User: This site mixes exposed hydrophobic side chains with charged ones, so a binder must cover greasy helical surface without leaving charges unpartnered. The target is an RNA polymerase sigma factor 70 region 4 type 2 domain-containing protein, and the binder is a nanobody, numbered sequentially along its chain.

Target: MVLALTVAEGLERLPKAQRQALVLRYYADLSVPTIARLLDVPEGTVKSRIHGAVATLRRELRDIRGTEA

Starting nanobody: QVQLVESGGGLVQPGGSLRLSCAASGFTSSNRIMGWFRQDPGKEREFVAALQGSDGRTAYADSVKGRFTISRDNAKNTLYLQMNNPKPEDTAVYYCARIVDPPVGGSITIRIYWGQGTQVTVSS

Here is the predicted structure of the unmutated complex.
């Protein structure tokens, strides 16, 4: 599965903190306050980690679609 | 292979108590975020409680705070959910989960591992 492998590679390139925040927010559907408590960081830090992770993944997915075209 | 097996579900009366267990096998580290989620038929899965494996920090959904307690026994590789004073709206299938960031052949694959679920029914 080419798409699944490329997403996994994109996740691997994320800083660990961004990857963890992304998984907790979107795969586990935890709220930002809950993530902040579990990770012992301010909510603003959680938000910025998620934002950075999503931006990186959007770029990786766009590159995949461009290659397949 | 990794496996999560829930047990301890059943029928409970409001104001009673029930303890769910989740035995894990095949995992190489206890330093993971672990949790309980629940789902009614036809509805989205919802967060109940989580525990950070590395230092024991916990978090709870507002709807269960003060009534449910998450805990673990690392020697038995088992996660617990103590459900005190359950209400009819707590009726659901309860799933345990582990949120892992381990290496897989030199690549890190972010995954959530889910158990098969155990039914909890709180009589009305």
């Amino acid at each position: 599965m080419v798409l699944a492998l490329t997403v996994a590679e994109g996740l691997e390139r994320l800083p660990k903190a961004q990857r963890q925040a992304l998984v907790l927010r979107y795969y586990a559907d935890l709220s930002v306050p809950t993530i902040a408590r579990l990770l012992d960081v301010p909510e603003g830090t959680v938000k910025s980690r998620i934002h950075g992770a999503v931006a990186t993944l959007r770029r990786e997915l766009r590159d995949i679609r461009g290659t397949e075209a | 292979q990794v496996q999560l097996v829930e047990s301890g579900g059943g029928l409970v009366q409001p104001g009673g108590s029930l303890r769910l267990s989740c035995a894990a096998s095949g995992f190489t580290s206890s330093n993971r975020i672990m949790g309980w989620f629940r789902q009614d038929p036809g509805k989205e899965r919802e967060f109940v409680a989580a525990l950070q494996g590395s230092d024991g920090r916990t978090a709870y959904a507002d709807s269960v705070k003060g009534r449910f307690t998450i805990s673990r026994d690392n020697a038995k590789n088992t996660l617990y959910l103590q459900m005190n004073n359950p209400k009819p709206e707590d009726t659901a299938v309860y799933y345990c989960a582990r949120i892992v960031d381990p290496p897989v052949g030199g690549s890190i694959t972010i995954r959530i591992y889910w158990g098969q679920g155990t039914q909890v029914t709180v009589s009305s």

How do they meet?

Advisor: The binder's CDR2 lies against target Arg37, Leu38 and Asp40, CDR3 reaches from Glu12 to Ala28, and framework phenylalanines cover Leu30. All structures and binding effects here are computed, not measured. Each mutant is built on and compared with the reference, the best design so far.

User: If Arg57Ser + Ala59Gln goes into the binder, is the predicted complex more or less stable?

Advisor: Less stable, with no reliable binding pose. In the reference's CDR2, Arg57 hydrogen-bonds to the backbone of target Arg37 and Leu38, and Ala59 packs against both. Serine may be too short, or glutamine too bulky.

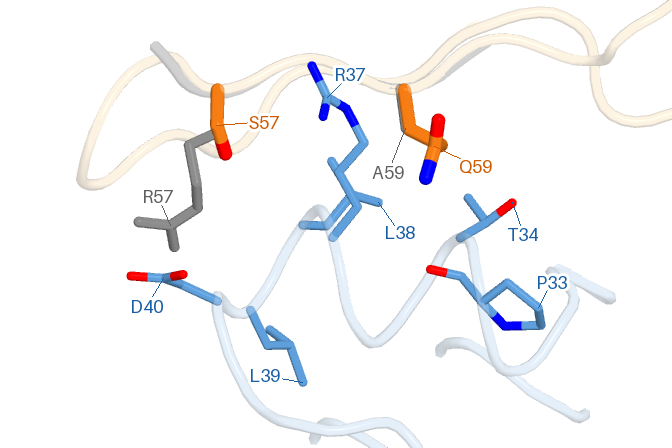
Arg57Ser + Ala59Gln overlaid on the reference pose near target Arg37, Leu38 and Asp40, with old side chains gray, new ones orange and target residues blue. In every panel, a dashed line is a polar contact in that particular model; the discussion ignores those that don't recur across predictions.

User: Would Gln52Tyr + Thr58Leu + Gly106Ser + Ile108Val count as affinity-maturing?

Advisor: No, predicted affinity erodes, and the pose becomes uncertain. Binder Thr58 has a backbone hydrogen bond to target Arg37, while the other three only graze the target. Leucine could keep that bond, so the contacts offer no clear cause.

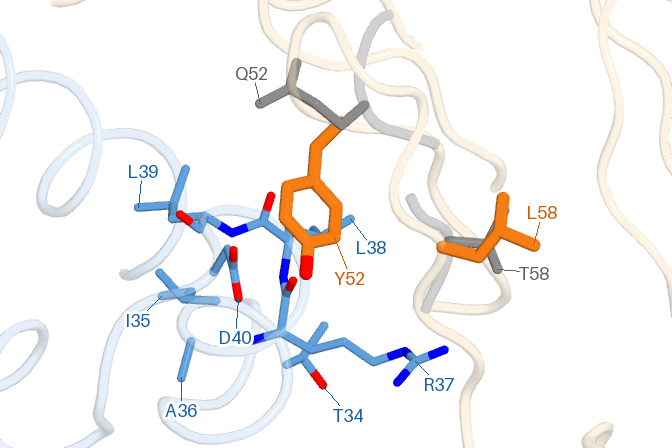
Gln52Tyr + Thr58Leu overlaid on the reference pose near target Arg37, Leu38 and Leu39.

User: Does Gln52Asn + Asp101Glu + Gly105Asp do anything to binding?

Advisor: Not really, it is predicted to be about neutral. Binder Asn52 gains a hydrogen bond to target Leu38's backbone. In CDR3, Glu101 trades aspartate's salt bridge with target Arg19 for one with Lys16 and a hydrogen bond to Gln20, while position 105 makes no lasting contact. Gains and losses may cancel, and the starting design remains the reference.

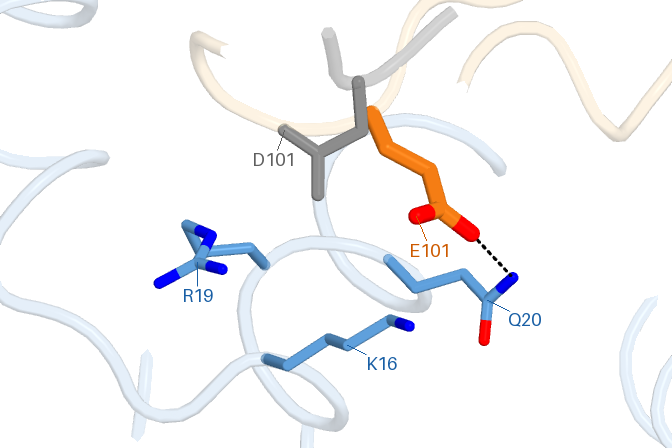
Asp101Glu beside target Lys16, Arg19 and Gln20.

User: Rate Gly105Asp + Ile110Pro as positive, negative or null for predicted affinity.

Advisor: Positive, most likely, so this becomes the reference. Binder Pro110 packs against target Arg19 and Val23 as isoleucine does, and Asp105 still finds no steady partner. The contacts don't explain the gain, though proline may stiffen CDR3 in a useful shape.

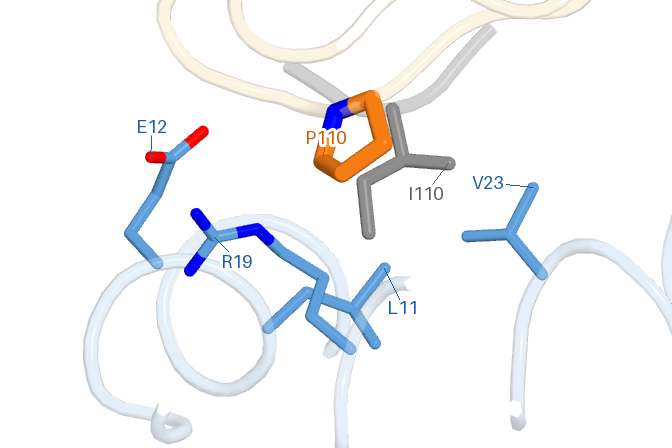
Ile110Pro beside target Arg19 and Val23.

User: True or false: Thr58Ser + Ile112Ala would boost affinity.

Advisor: False; predicted affinity falls sharply, and no convincing pose emerges. The reference's Ile112, in CDR3, covers target Val23, Tyr27 and Ala28, and alanine probably leaves that patch underfilled. Serine could keep position 58's backbone bond to target Arg37, but neither substitution is tested alone.

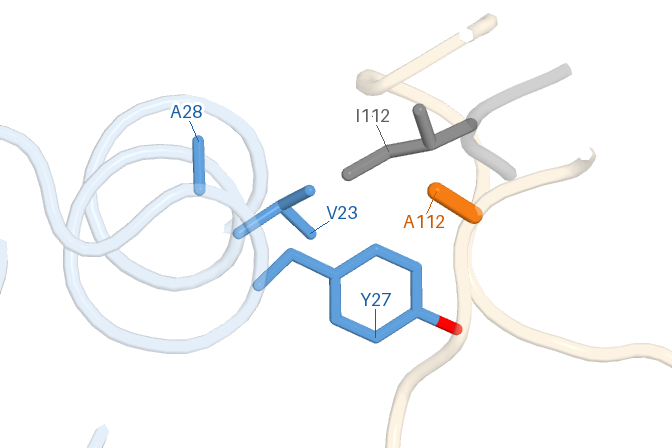
Ile112Ala beside target Val23, Tyr27 and Ala28.

User: With Ile33Thr + Arg57His + Ile108Tyr, is the complex more or less stable?

Advisor: Far less stable in the prediction, with no dependable pose. In the reference, CDR1's Ile33 rests on target Leu24 and Leu38, Arg57 adds a salt bridge with Asp40 to its backbone bonds, and Ile108 touches Glu12. A polar threonine against two leucines is one plausible cost among these changes.

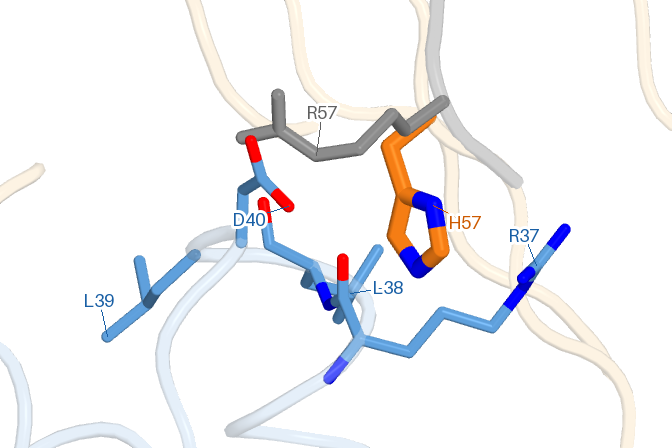
Arg57His overlaid on the reference pose near target Arg37, Leu38 and Asp40.

User: Would Leu51Thr + Gln52Asp + Ile99Met + Pro110Val mature affinity?

Advisor: No, predicted affinity erodes badly, and the binder cannot be placed with confidence. The reference's Leu51 and Gln52 brush target Leu38, Ile99 packs against Leu24, and Pro110 against Arg19 and Val23. A new charge beside leucines or a looser CDR3 could be responsible.

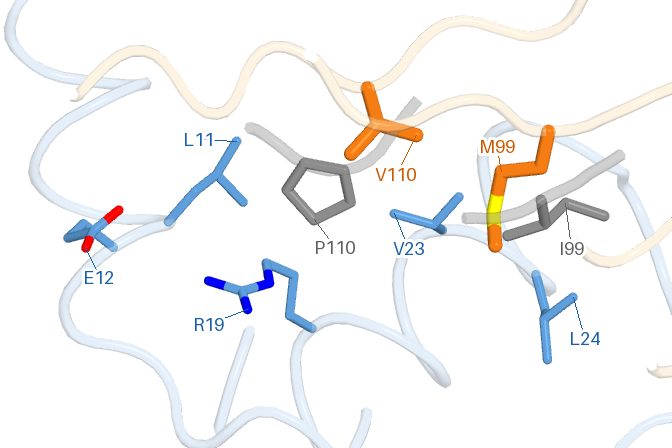
Pro110Val + Ile99Met beside target Arg19, Val23 and Leu24.

User: Does Asp101Ile + Ile108Val affect binding at all?

Advisor: Yes, it is predicted to weaken it greatly, leaving the pose unresolved. Isoleucine cannot replace binder Asp101's salt bridge with target Arg19, and valine shortens the side chain resting on target Glu12. The lost charge is a likely cause, though it is not isolated.

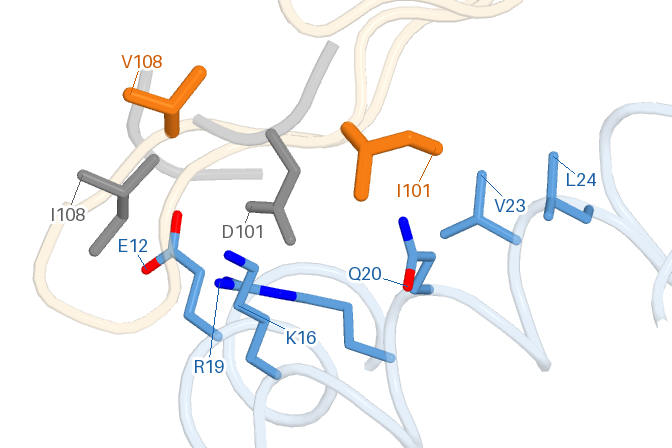
Asp101Ile + Ile108Val near target Glu12, Arg19 and Gln20.

User: How does Arg57His + Thr58Tyr + Ile99Phe + Thr109Val rate: positive, negative or null?

Advisor: Negative for predicted affinity, most likely. Binder His57 touches target Asp40 without arginine's salt bridge or hydrogen bonds. Tyr58 loses the backbone bond to target Arg37, Val109 loses the one to Glu12, and Ala59 slips off Leu38. Phe99 adds packing on target Ala28, apparently too little to compensate.

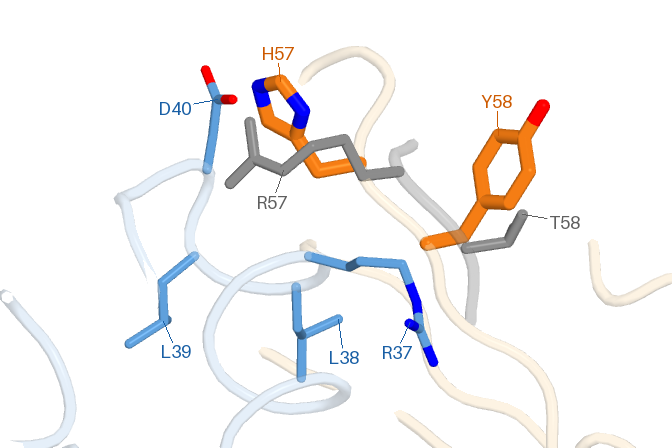
Arg57His + Thr58Tyr beside target Arg37, Leu38 and Asp40.

User: True or false: Gln52Asn + Arg57His + Val104Arg + Ser107Gly would raise affinity.

Advisor: True, predicted affinity goes up, and this is the new reference. Where glutamine only skims target Leu38, Asn52 packs against it and hydrogen-bonds to its backbone. His57 gives up arginine's salt bridge and backbone bonds but hydrogen-bonds to target Asp40. Positions 104 and 107 have no steady contact before or after. Both CDR2 substitutions also occur in mutants that bring no gain, so context seems to matter.

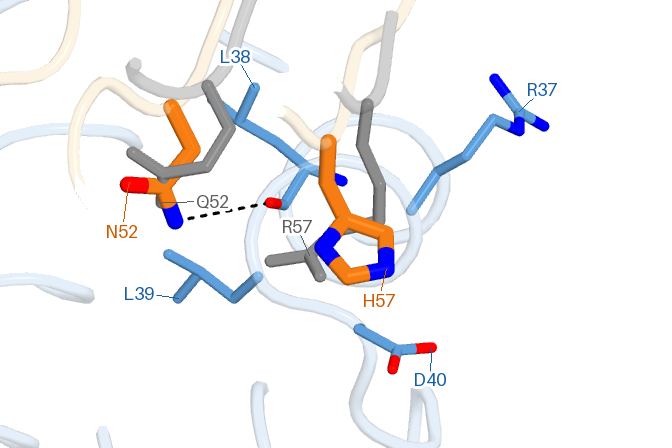
Arg57His + Gln52Asn beside target Leu38 and Asp40.

User: If Ile112Phe goes in, is the complex more or less stable?

Advisor: It is predicted to be less stable. Phenylalanine meets target Tyr27 and Ala28 just as isoleucine does, but binder Ala59 loses its packing on target Arg37. The larger ring may nudge the binder out of its fit.

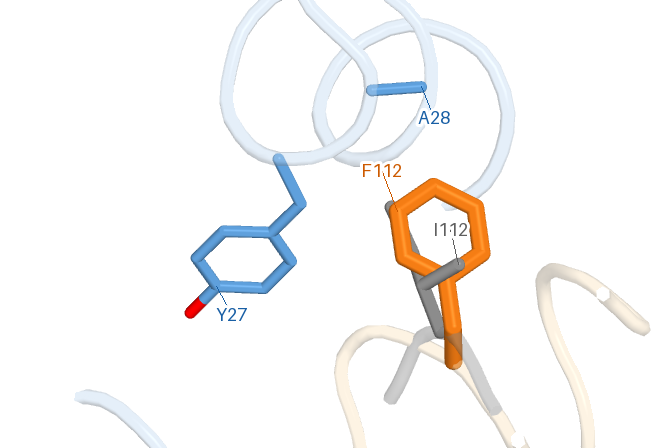
Ile112Phe beside target Tyr27 and Ala28.

User: Is Leu51Asn + Asp101Glu + Pro102Ile an affinity-maturing change?

Advisor: Yes, it matures predicted affinity and becomes the reference. Binder Glu101 exchanges the salt bridge with target Arg19 for a hydrogen bond to Gln20 and packing on Gln20 and Val23. Ile102 packs against Arg19, where proline has no steady contact. Position 51 still just brushes target Leu38, which His57 now packs against. Broader coverage of the Arg19 helix may explain the gain.

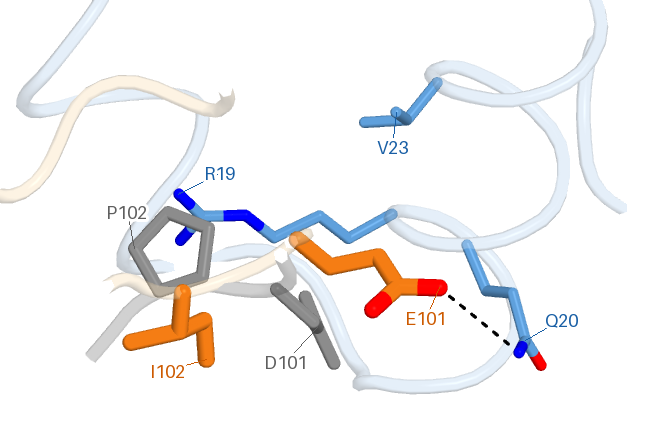
Asp101Glu + Pro102Ile beside target Arg19, Gln20 and Val23.

User: Does Ile33Asn + Ile102Val do anything to binding?

Advisor: Yes, it weakens predicted binding, and the pose changes. Binder position 33 leaves target Leu24 and only grazes Leu30, while Val102 loses isoleucine's contact with Arg19. Both substitutions remove hydrophobic surface, so either could matter.

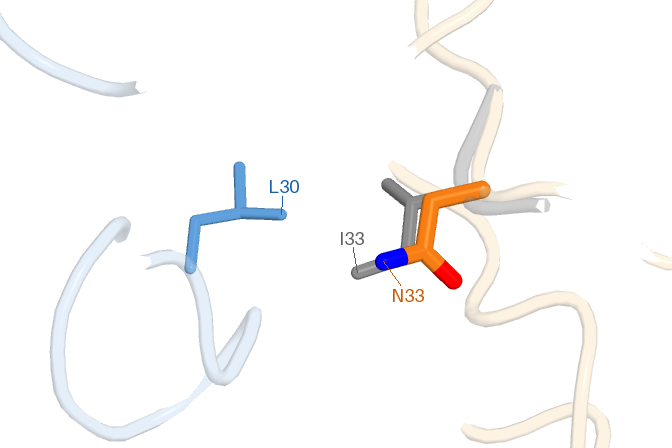
Ile33Asn near target Leu30, with the reference binder overlaid on the mutant's pose.

User: Rate Asn52Ile as positive, negative or null.

Advisor: Strongly negative for predicted affinity, most likely. Isoleucine's side chain cannot make asparagine's hydrogen bond to target Leu38's backbone. The binder adopts another pose, with Ile52 against target Ala28, which suggests that Asn52 helps position CDR2 in this reference.

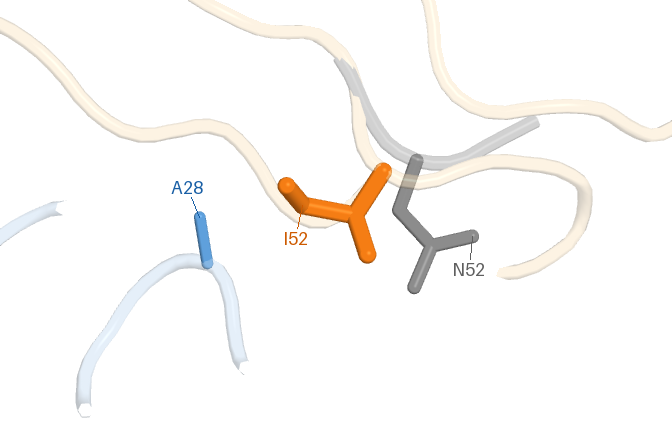
Asn52Ile near target Ala28, with the reference binder overlaid on the mutant's pose.

User: True or false: His57Ser + Ile99Pro + Ile102Lys + Ile108Leu would boost affinity.

Advisor: False; predicted affinity drops steeply, with no credible pose. The reference's His57 bonds to target Asp40, Ile99 covers Leu24 and Ala28, Ile102 meets Arg19, and Ile108 lies along Ala8, Glu9 and Glu12. Lysine might repel Arg19 and proline might distort CDR3, but the blame cannot be assigned.

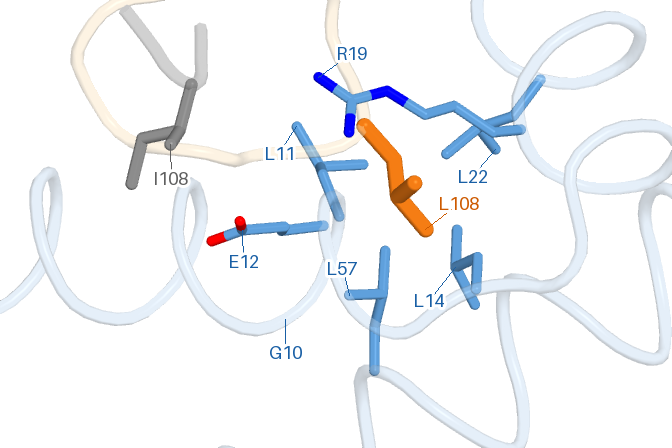
Ile108Leu overlaid on the reference pose near target Leu11, Glu12 and Arg19.

User: With Pro103Arg, is the complex more or less stable?

Advisor: More stable, by prediction, so it is carried forward. Proline at this CDR3 position has no steady contact, whereas arginine forms a salt bridge with target Glu12. That pairing apparently outweighs the like charge of target Arg19 nearby.

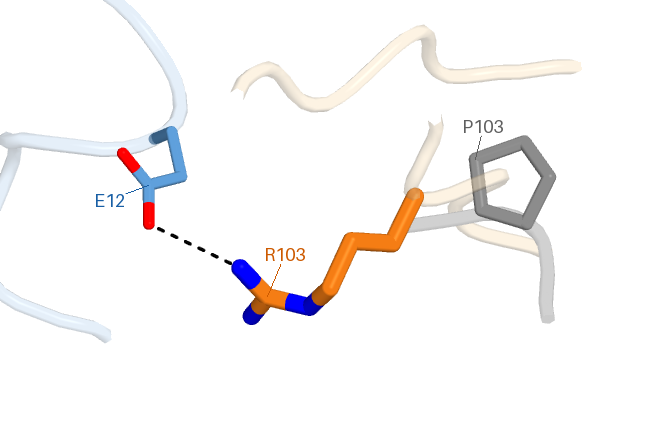
Pro103Arg beside target Glu12, with the reference binder overlaid on the mutant's pose.

User: Which design is best overall?

Advisor: The Pro103Arg mutant, predicted to bind far better than the start, with a confidently modelled interface. It also carries Leu51Asn + Gln52Asn + Arg57His + Asp101Glu + Pro102Ile + Val104Arg + Gly105Asp + Ser107Gly + Ile110Pro.

Final nanobody: QVQLVESGGGLVQPGGSLRLSCAASGFTSSNRIMGWFRQDPGKEREFVAANNGSDGHTAYADSVKGRFTISRDNAKNTLYLQMNNPKPEDTAVYYCARIVEIRRDGGITPRIYWGQGTQVTVSS

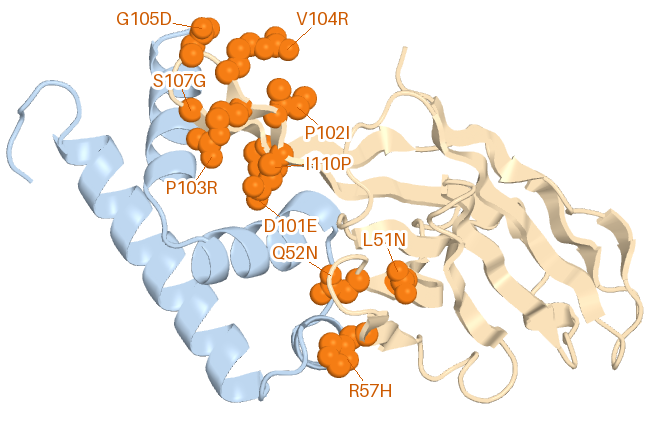
The final complex, with the target pale blue, the binder pale orange and side chains that differ from the start as orange spheres.

User: So what does this target want from a binder?

Advisor: The predictions favor hydrophobic coverage flanked by matched polar groups. Binder Ile33 covers target Leu24 and Leu38, Phe37 and Phe47 cover Leu30, and the small Ala50 and Ala59 fit against Leu38. Pro110 sits on target Leu11, Val23 and Tyr27, Ile112 on Tyr27 and Ala28, and Ile108 on Glu12 and Arg19, with a backbone bond to Ala8.

Around that core, they favor short hydrogen-bonding side chains in CDR2, Asn52 for target Leu38's backbone and His57 for Asp40. In CDR3 they favor Arg103 for target Glu12 and an acid at 101, whose glutamate pairs with Arg19 in the final model.

The clearest things to avoid are isoleucine at 52 and phenylalanine at 112, each tested alone. Polar residues at 33, serine at 57, alanine at 112 and an uncharged 101 also look unfavorable, though that evidence comes only from combined substitutions.